Designing an antibody Fv against Immunity protein 51

A tyrosine on a helix, next to a loop rich in acidic side chains, marks the site addressed here on bacterial Immunity protein 51. Neighbouring strands add a patch of nonpolar residues.

Target sequence: MDYKNINKRIAPFTLLVFDEDPQKVRGSLIYYPDGEYRQEVFDTREDEGVEGNGYDWASLALVFLEEKMPELSDAIDFDPEGSMFCAYSSNVDALARFALGLKEFCDDIDTMKDLFSRAELD

Starting Fv: VH: QVQLVQSGAEVKKPGASVKVSCKASGYTFTYVAINWMRQAPGQGLEWMGWIETVNGGATYADKFQGRVTFTLDTSISTAYMELSRLRSDDTAVYYCARTSKIWPEFRSALDIWGQGTLVTVSS VL: DVVMTQSPLSLPVTLGQPASISCRSSQSLKRKGIKLKLHWYLQKPGQSPQLLIYLASNRASGVPDRFSGSGSGTDFTLKISRVEAEDVGVYYCMQKLHEPYTFGQGTKLEIK

Predicted complex (target, then binder):
Amino acid sequence: MDYKNINKRIAPFTLLVFDEDPQKVRGSLIYYPDGEYRQEVFDTREDEGVEGNGYDWASLALVFLEEKMPELSDAIDFDPEGSMFCAYSSNVDALARFALGLKEFCDDIDTMKDLFSRAELD
Amino acid sequence: QVQLVQSGAEVKKPGASVKVSCKASGYTFTYVAINWMRQAPGQGLEWMGWIETVNGGATYADKFQGRVTFTLDTSISTAYMELSRLRSDDTAVYYCARTSKIWPEFRSALDIWGQGTLVTVSS
Amino acid sequence: DVVMTQSPLSLPVTLGQPASISCRSSQSLKRKGIKLKLHWYLQKPGQSPQLLIYLASNRASGVPDRFSGSGSGTDFTLKISRVEAEDVGVYYCMQKLHEPYTFGQGTKLEIK
Repeated sequence: MDYKNINKRIAPFTLLVFDEDPQKVRGSLIYYPDGEYRQEVFDTREDEGVEGNGYDWASLALVFLEEKMPELSDAIDFDPEGSMFCAYSSNVDALARFALGLKEFCDDIDTMKDLFSRAELD
Repeated sequence: QVQLVQSGAEVKKPGASVKVSCKASGYTFTYVAINWMRQAPGQGLEWMGWIETVNGGATYADKFQGRVTFTLDTSISTAYMELSRLRSDDTAVYYCARTSKIWPEFRSALDIWGQGTLVTVSS
Repeated sequence: DVVMTQSPLSLPVTLGQPASISCRSSQSLKRKGIKLKLHWYLQKPGQSPQLLIYLASNRASGVPDRFSGSGSGTDFTLKISRVEAEDVGVYYCMQKLHEPYTFGQGTKLEIK
């Protein structure tokens, strides 16, 4: 899979591949929320303390994973911080497919709002 | 090879400020966040806050808000912690440590620590 | 603030025997879809802390398999199956889910 070409298709997300050790190839999918990109989705639950931070993006990405790409659930882990959304995997091809799916999902704001309405915010 | 090297020990009077440096080597500086901890003599570890090396955004534990400032000089892969209005109970060893933000290993953990910097505050 | 309570605070152990250290969080560290942000550090005498266990149960690079971590929610355990002389030091648990991030008080392991 051509990860450099994938990165052109998934902005504002960035896929990083760490392949210096061929026995431990790994990937990270990252995004630093800017308060603008798809912020209107998170604003639908502002009264619940949702700010659109890295944890909120992880909650959204989790419901997307569970409902739209459940076959990847065992491969994808989330490790956000308040300032950064992060998903990671030792299966880089799975992470790349997740990234492409997530980006396509984020191109449809109405679908994003619907899925986010079901996100658990614990 | 991967390491954080801190500046040397300091002796300060109450009311002064101290600035501790933490120089990174052996990895991409912008892939992590730098956390600051302290350990008073005979006591446990206390988290003071962290700074994101990609954008310089800092978070401070409430206890230190208003007295501590974290800064970066990315051209030399160095983070700084400045603590002002020092009191005798600020006497401690101060540590920097990295948290992987982008690297997949050791997620959220403090995987590499500096050697520590003793700051003694005495009148 | 989340309080991390370790037990015991002092742990004298005979060389070659097992050891177990408990760490309890005042709030749950379980959040859906996020790994347990509970880590263990060892501070050997005169040294900086070093990472021992991350995300509750994963050994850091170079950590012997006699160390294991377990737990979820509020209750976590570090076990050493056979204590060696090099294991002497103070063990800290740390939570990194709820700001401010907090450490346990430490457990001092000594050979008796």

Numbering runs sequentially along each chain and follows no antibody convention. Binder residues are labelled VH or VL, and unlabelled residues belong to the target. All structures and effects described here come from computation, not from experiment. Each candidate is built on and compared with the parent, meaning the best design so far.

1. The VH P104S candidate is predicted to bind the target better. In the parent, this CDR-H3 proline rests against the target's strand residues Phe18 and Arg26, whereas the serine finds no lasting partner. VH Glu105 also loses its salt bridge to Arg26. The gains lie elsewhere, as VH Tyr31 meets Ile30 and VL Arg31 hydrogen-bonds to the backbone of Tyr55. Proline restricts the backbone, so removing it may let the loop, and with it the Fv, settle more comfortably. This candidate becomes the parent.

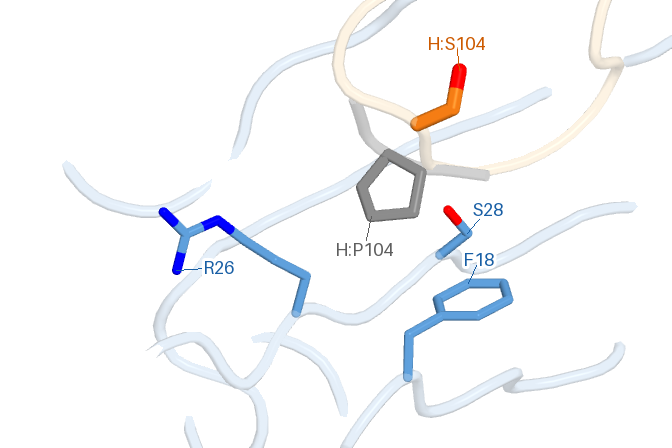
VH P104S near target Phe18, Arg26 and Ser28, with the old side chain gray, the new one orange and target residues blue. Here and below, any dashes link polar atoms that lie close in one sampled model; the text goes by what most predictions agree on, which may be fewer bonds.

2. All told, the candidate with VH E52L, VL R31N and VL G33K is predicted to bind far more weakly. In the parent, VH Glu52 lies against Tyr32 and hydrogen-bonds to Ser83, VL Arg31 bonds to Ser59 and the Tyr55 backbone, and VL Gly33 just grazes Leu62 and Phe78. The candidate cannot be placed reliably on the target, so its contacts are unknown. Leucine's side chain cannot hydrogen-bond, asparagine has less reach than arginine, and lysine may crowd a space suited to glycine. Any of these could contribute, and none is kept.

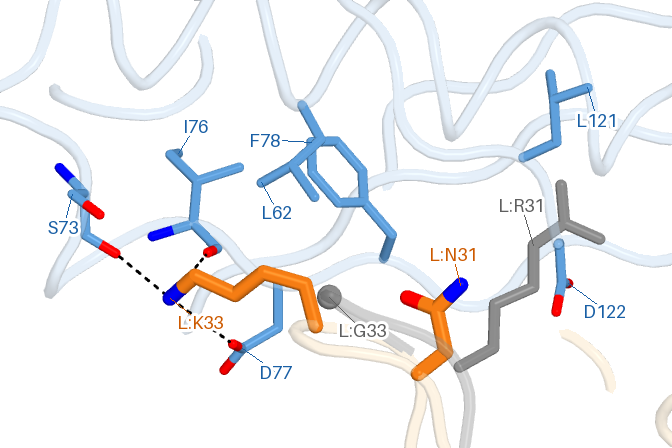
VL R31N and VL G33K, with target residues including Leu62, Asp77, Phe78 and Asp122.

3. With VH V54G and VH I102T, predicted binding worsens. VH Val54 leans on Tyr32, a contact that glycine cannot maintain. VH Ile102 covers the nonpolar patch of Leu16, Phe18 and Ile30, but the smaller, more polar threonine retains only Phe18. VH Tyr31 also leaves Ile30. Both changes remove hydrophobic contact, which probably explains the result, although their shares cannot be separated. The parent stays.

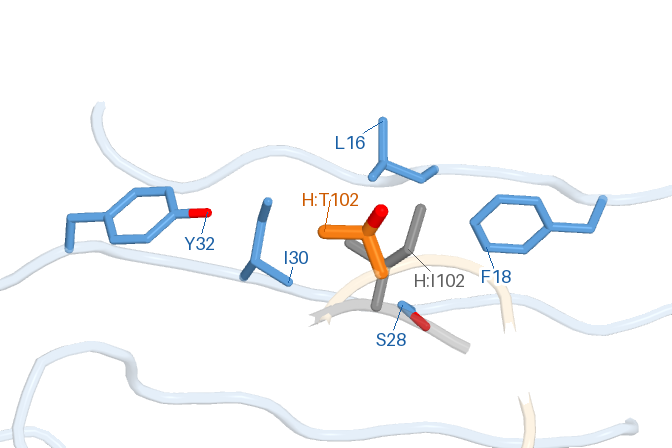
VH I102T beside target Leu16, Phe18, Ser28, Ile30 and Tyr32.

4. The sequence containing VL R31S and VL K37I is modelled as binding much more loosely. The parent's VL Lys37 forms a salt bridge with Asp79 and a hydrogen bond to the Pro80 backbone, while VL Arg31 engages Tyr55 and Ser59. No dependable arrangement of the new complex emerges. Removing two positive charges that face an acidic surface is a likely cause, and neither change is carried forward.

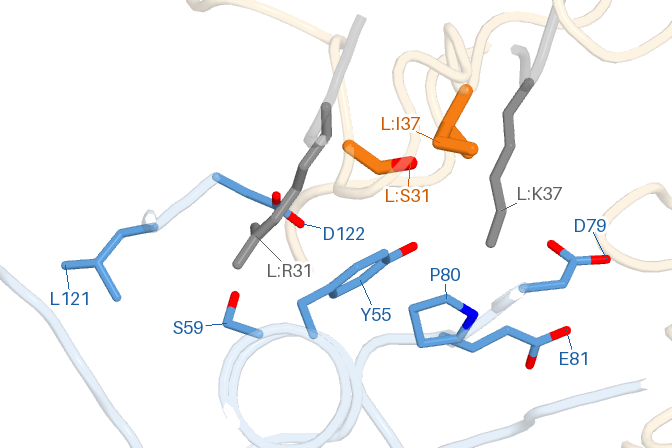
VL R31S and VL K37I, with target residues including Tyr55, Ser59, Asp79 and Pro80.

5. The next candidate is VH E52D, and its computed binding is on par with the parent's. The shorter acid stays against Tyr32 and now hydrogen-bonds to it in place of Ser83. Nearby, VH Lys101 reaches Tyr32 and VH Arg107 bonds to the Asp79 backbone, but VH Trp103 slips off Phe18. This looks like an even exchange, and the parent keeps its glutamate.

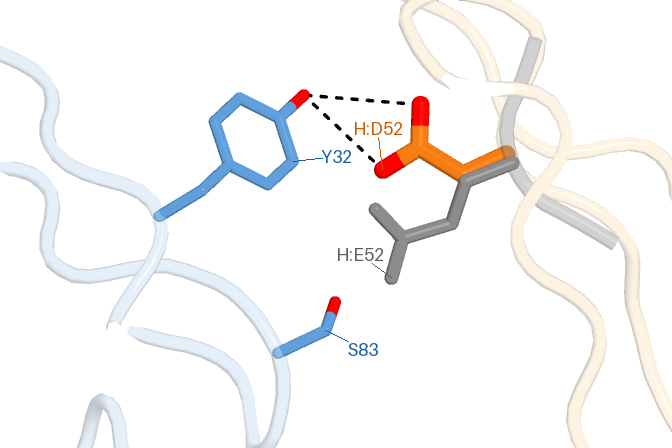
VH E52D with target Tyr32 and Ser83.

6. With VH R107D, VL R31N and VL K35D in place, the Fv is expected to bind far worse. In the parent, VH Arg107 pairs with Asp79 and lies against Tyr88, VL Lys35 touches Asp77, and VL Arg31 holds the Tyr55 helix. The candidate's position on the target is too uncertain to give new contacts. Putting aspartates opposite Asp77 and Asp79 should create repulsion, though the loss of VL Arg31 may matter too. All three changes are dropped.

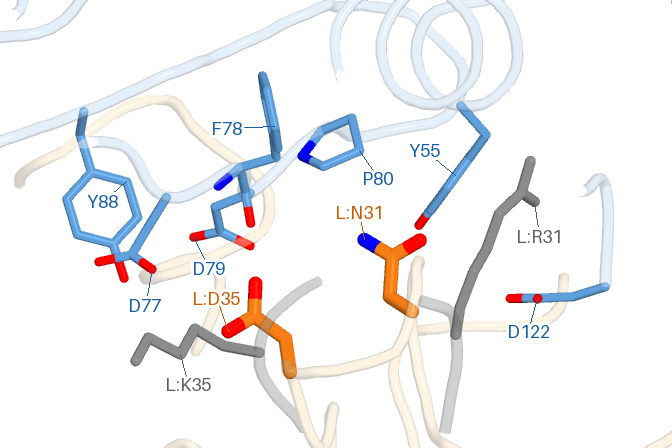
VL R31N and VL K35D laid onto the parent's pose, near target Tyr55, Asp77, Asp79 and Asp122.

7. The candidate with VH R107Y, VL R31G and VL K35N is predicted to bind the target much worse. VH Tyr107 fits against Asp79, Cys86 and Tyr88 and bonds to the Asp79 backbone, but it cannot replace the salt bridge. VL Asn35 stays on Asp77 and adds a hydrogen bond to Tyr88, while VL Gly31 gives up Tyr55 and Ser59. VL Lys32 trades its salt bridges with Glu66 and Glu120 for contact with Ala58 and Ser59, and VL Ile34 leaves Pro80. The new neutral contacts apparently do not repay the lost charge pairing, and the parent stands.

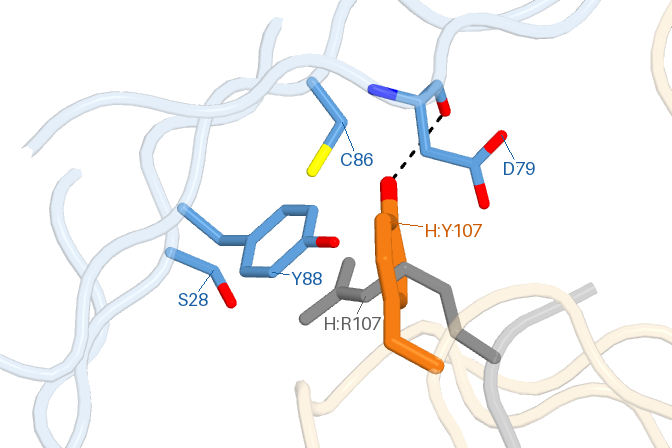
VH R107Y among target Ser28, Asp79, Cys86 and Tyr88.

8. All told, the VL K37R candidate is computed to bind more weakly. Arginine preserves the lysine's links to Asp79 and Pro80 and adds hydrogen bonds to Tyr55 and the Asp79 backbone. However, VL Arg31 loses its bonds to Ser59 and the Tyr55 backbone, and VL Lys96 loses its salt bridge to Glu81. In this parent, the bulkier side chain may cost its neighbours more than it gains, so a change has to be read across the whole interface. The parent is unchanged.

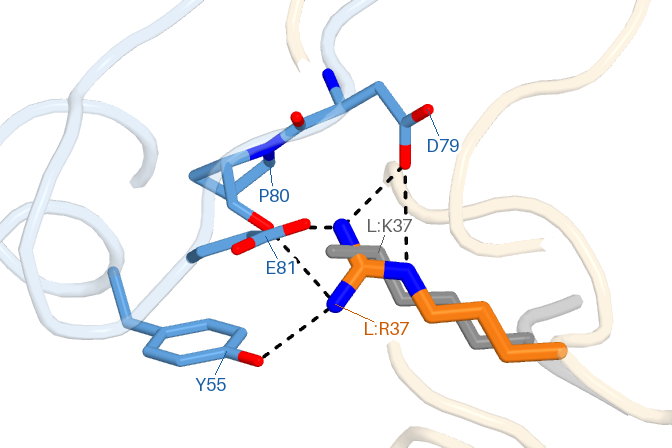
VL K37R with target Tyr55, Asp79, Pro80 and Glu81.

9. With VH E52D, VH I102V and VL K37R together, predicted binding improves. VH Val102 keeps the isoleucine's hold on Leu16, Phe18 and Ile30, adds Met84, and bonds through its backbone to Ser28. VH Asp52 again bonds to Tyr32. VL Arg37 again gains Tyr55, with the same losses at VL Arg31 and VL Lys96, but now VL Lys35 forms a salt bridge with Asp77. Alone, VH E52D is neutral and VL K37R unfavorable, which suggests that the valine or an interplay among the changes makes the difference. The valine is not tested alone, so the question stays open. All three enter the new parent.

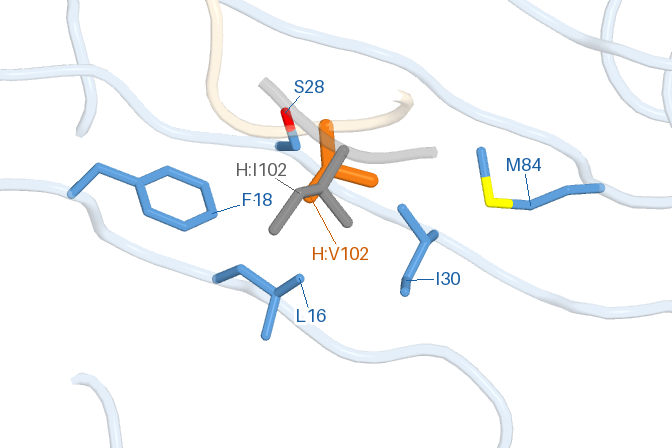
VH I102V with target Leu16, Phe18, Ser28, Ile30 and Met84.

10. The sequence containing VL I34D is predicted to bind far more loosely. The parent's isoleucine nestles against the rings of Tyr55 and Pro80, and with aspartate there is no trustworthy placement of the Fv. This single change probably both removes a nonpolar contact and brings negative charge close to the acidic loop. The isoleucine stays.

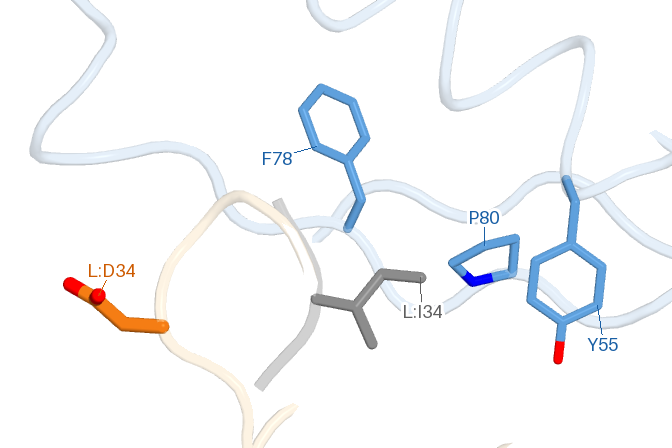
VL I34D laid onto the parent's pose, beside target Tyr55, Phe78 and Pro80.

11. The next candidate combines VH W50Y with VL K32R, and its modelled binding is stronger than the parent's. Both positions keep their partners: VH Tyr50 rests on Glu81, and VL Arg32 lies along Leu62 while pairing with Glu66 and Glu120. Elsewhere, VH Lys101 gains Asp79 and a bond to the Pro80 backbone, VL Arg31 recovers Ser59, and VH Val102 loses Leu16. The contacts at the changed positions do not explain the gain, which may come from better charge-pair geometry or a small shift of the interface. Both changes are carried forward.

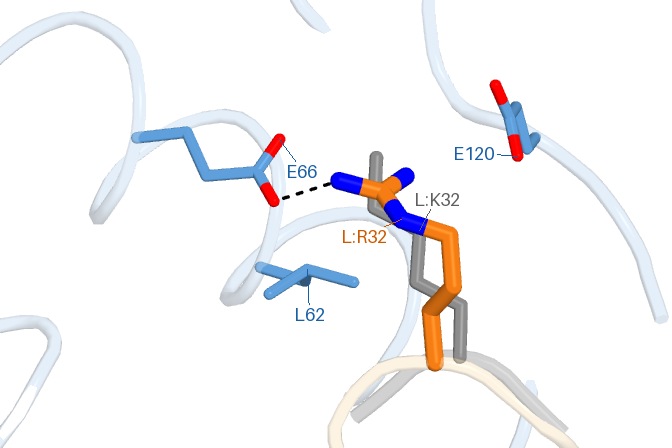
VL K32R with target Leu62, Glu66 and Glu120.

12. With VH W103R and VL R37K in place, the Fv is expected to bind far worse. VH Arg103 still touches Phe18 and gains a salt bridge to Glu20, but the tryptophan's backbone bond to Arg26 is gone. VL Lys37 holds Asp79 and Pro80 without the arginine's bonds to Tyr55 and the Asp79 backbone. VH Lys101 also loses its contact with Asp79 and its bond to Pro80, and new contacts by VH Tyr50, VL Arg31 and VL Lys35 evidently do not compensate. Since earlier parents tolerate VL Lys37, the missing aromatic ring is a reasonable suspect, though neither change is isolated here. The parent remains.

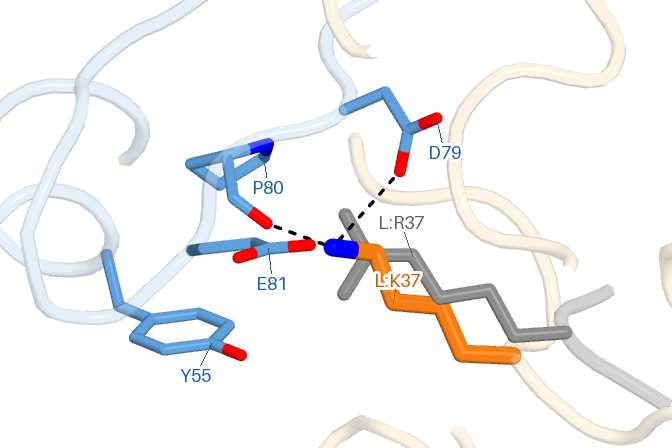
VL R37K near target Tyr55, Asp79, Pro80 and Glu81.

13. The VL R32K candidate is predicted to bind the target worse. Lysine keeps Leu62 but loses the salt bridges to Glu66 and Glu120. Along the acidic loop, VH Lys101 exchanges its Pro80 bond for one to Ser83, and VH Arg107 replaces VL Lys35 in pairing with Asp77. Because VH Tyr50 is still present, this reversal shows that the arginine itself helps in this setting. Lysine reaches both glutamates in earlier parents, so arginine's broad charged end may simply hold them more consistently. VL Arg32 is retained.

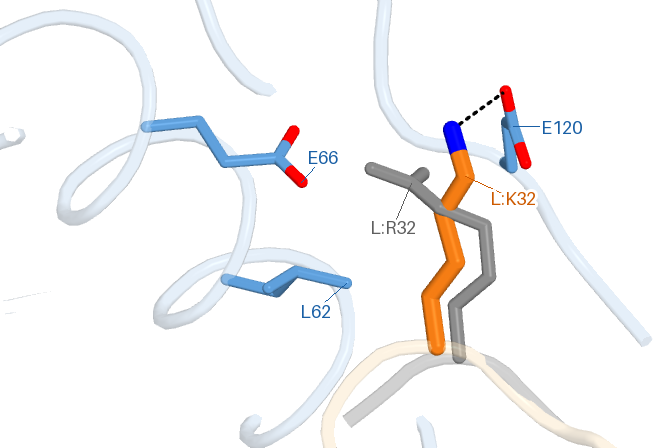
VL R32K beside target Leu62, Glu66 and Glu120.

14. All told, the candidate with VL R31Q and VL R37H is computed to bind far more weakly. In the parent, VL Arg31 lies against Tyr55 and Asp122 and bonds to Ser59, while VL Arg37 links Tyr55 with Asp79 and Pro80. The candidate has no well-defined binding geometry. Glutamine is neutral, histidine is mostly so, and both are shorter than arginine, so lost charge and reach are the likely causes. Neither change is adopted.

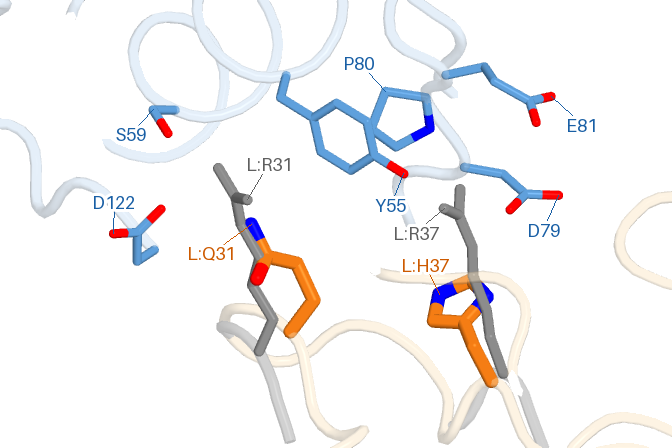
VL R31Q and VL R37H laid onto the parent's pose, near target Tyr55, Ser59, Asp79, Pro80 and Asp122.

The best design overall is candidate 11, which carries VH W50Y, E52D, I102V and P104S with VL K32R and K37R. It is predicted to bind far better than the starting Fv, and its interface is modelled with confidence.

Final Fv: VH: QVQLVQSGAEVKKPGASVKVSCKASGYTFTYVAINWMRQAPGQGLEWMGYIDTVNGGATYADKFQGRVTFTLDTSISTAYMELSRLRSDDTAVYYCARTSKVWSEFRSALDIWGQGTLVTVSS VL: DVVMTQSPLSLPVTLGQPASISCRSSQSLKRRGIKLRLHWYLQKPGQSPQLLIYLASNRASGVPDRFSGSGSGTDFTLKISRVEAEDVGVYYCMQKLHEPYTFGQGTKLEIK

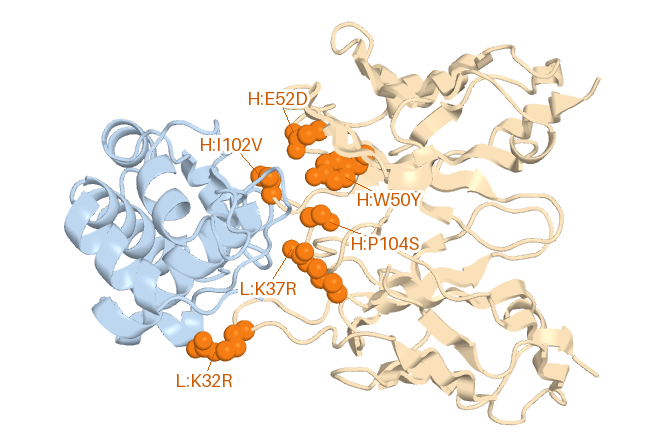
The whole final complex, with the target pale blue, the binder pale orange and the side chains that differ from the start as orange spheres.

Against this target, the predictions favor long, positively charged side chains facing the acidic residues: VL Arg32 at Glu66 and Glu120, VL Lys35 at Asp77, VH Arg107 at Asp79, and VH Lys101 at Glu81. VL position 37 suits lysine or arginine, depending on the accompanying changes. VL Arg31 appears worth keeping beside Tyr55, since every candidate lacking it fares far worse, although it is never changed alone.

They also favor nonpolar contact among these charges, with VL Ile34 against Pro80, valine or isoleucine at VH position 102 on the strand patch, and probably VH Trp103 on Phe18 and VH Val54 on Tyr32. Either acid serves at VH position 52, and serine is preferred to proline at VH position 104. The changes to avoid are those that put aspartate opposite the stretch from Asp77 to Pro80, strip positive charge from CDR-L1, or replace the hydrophobic anchors with polar side chains.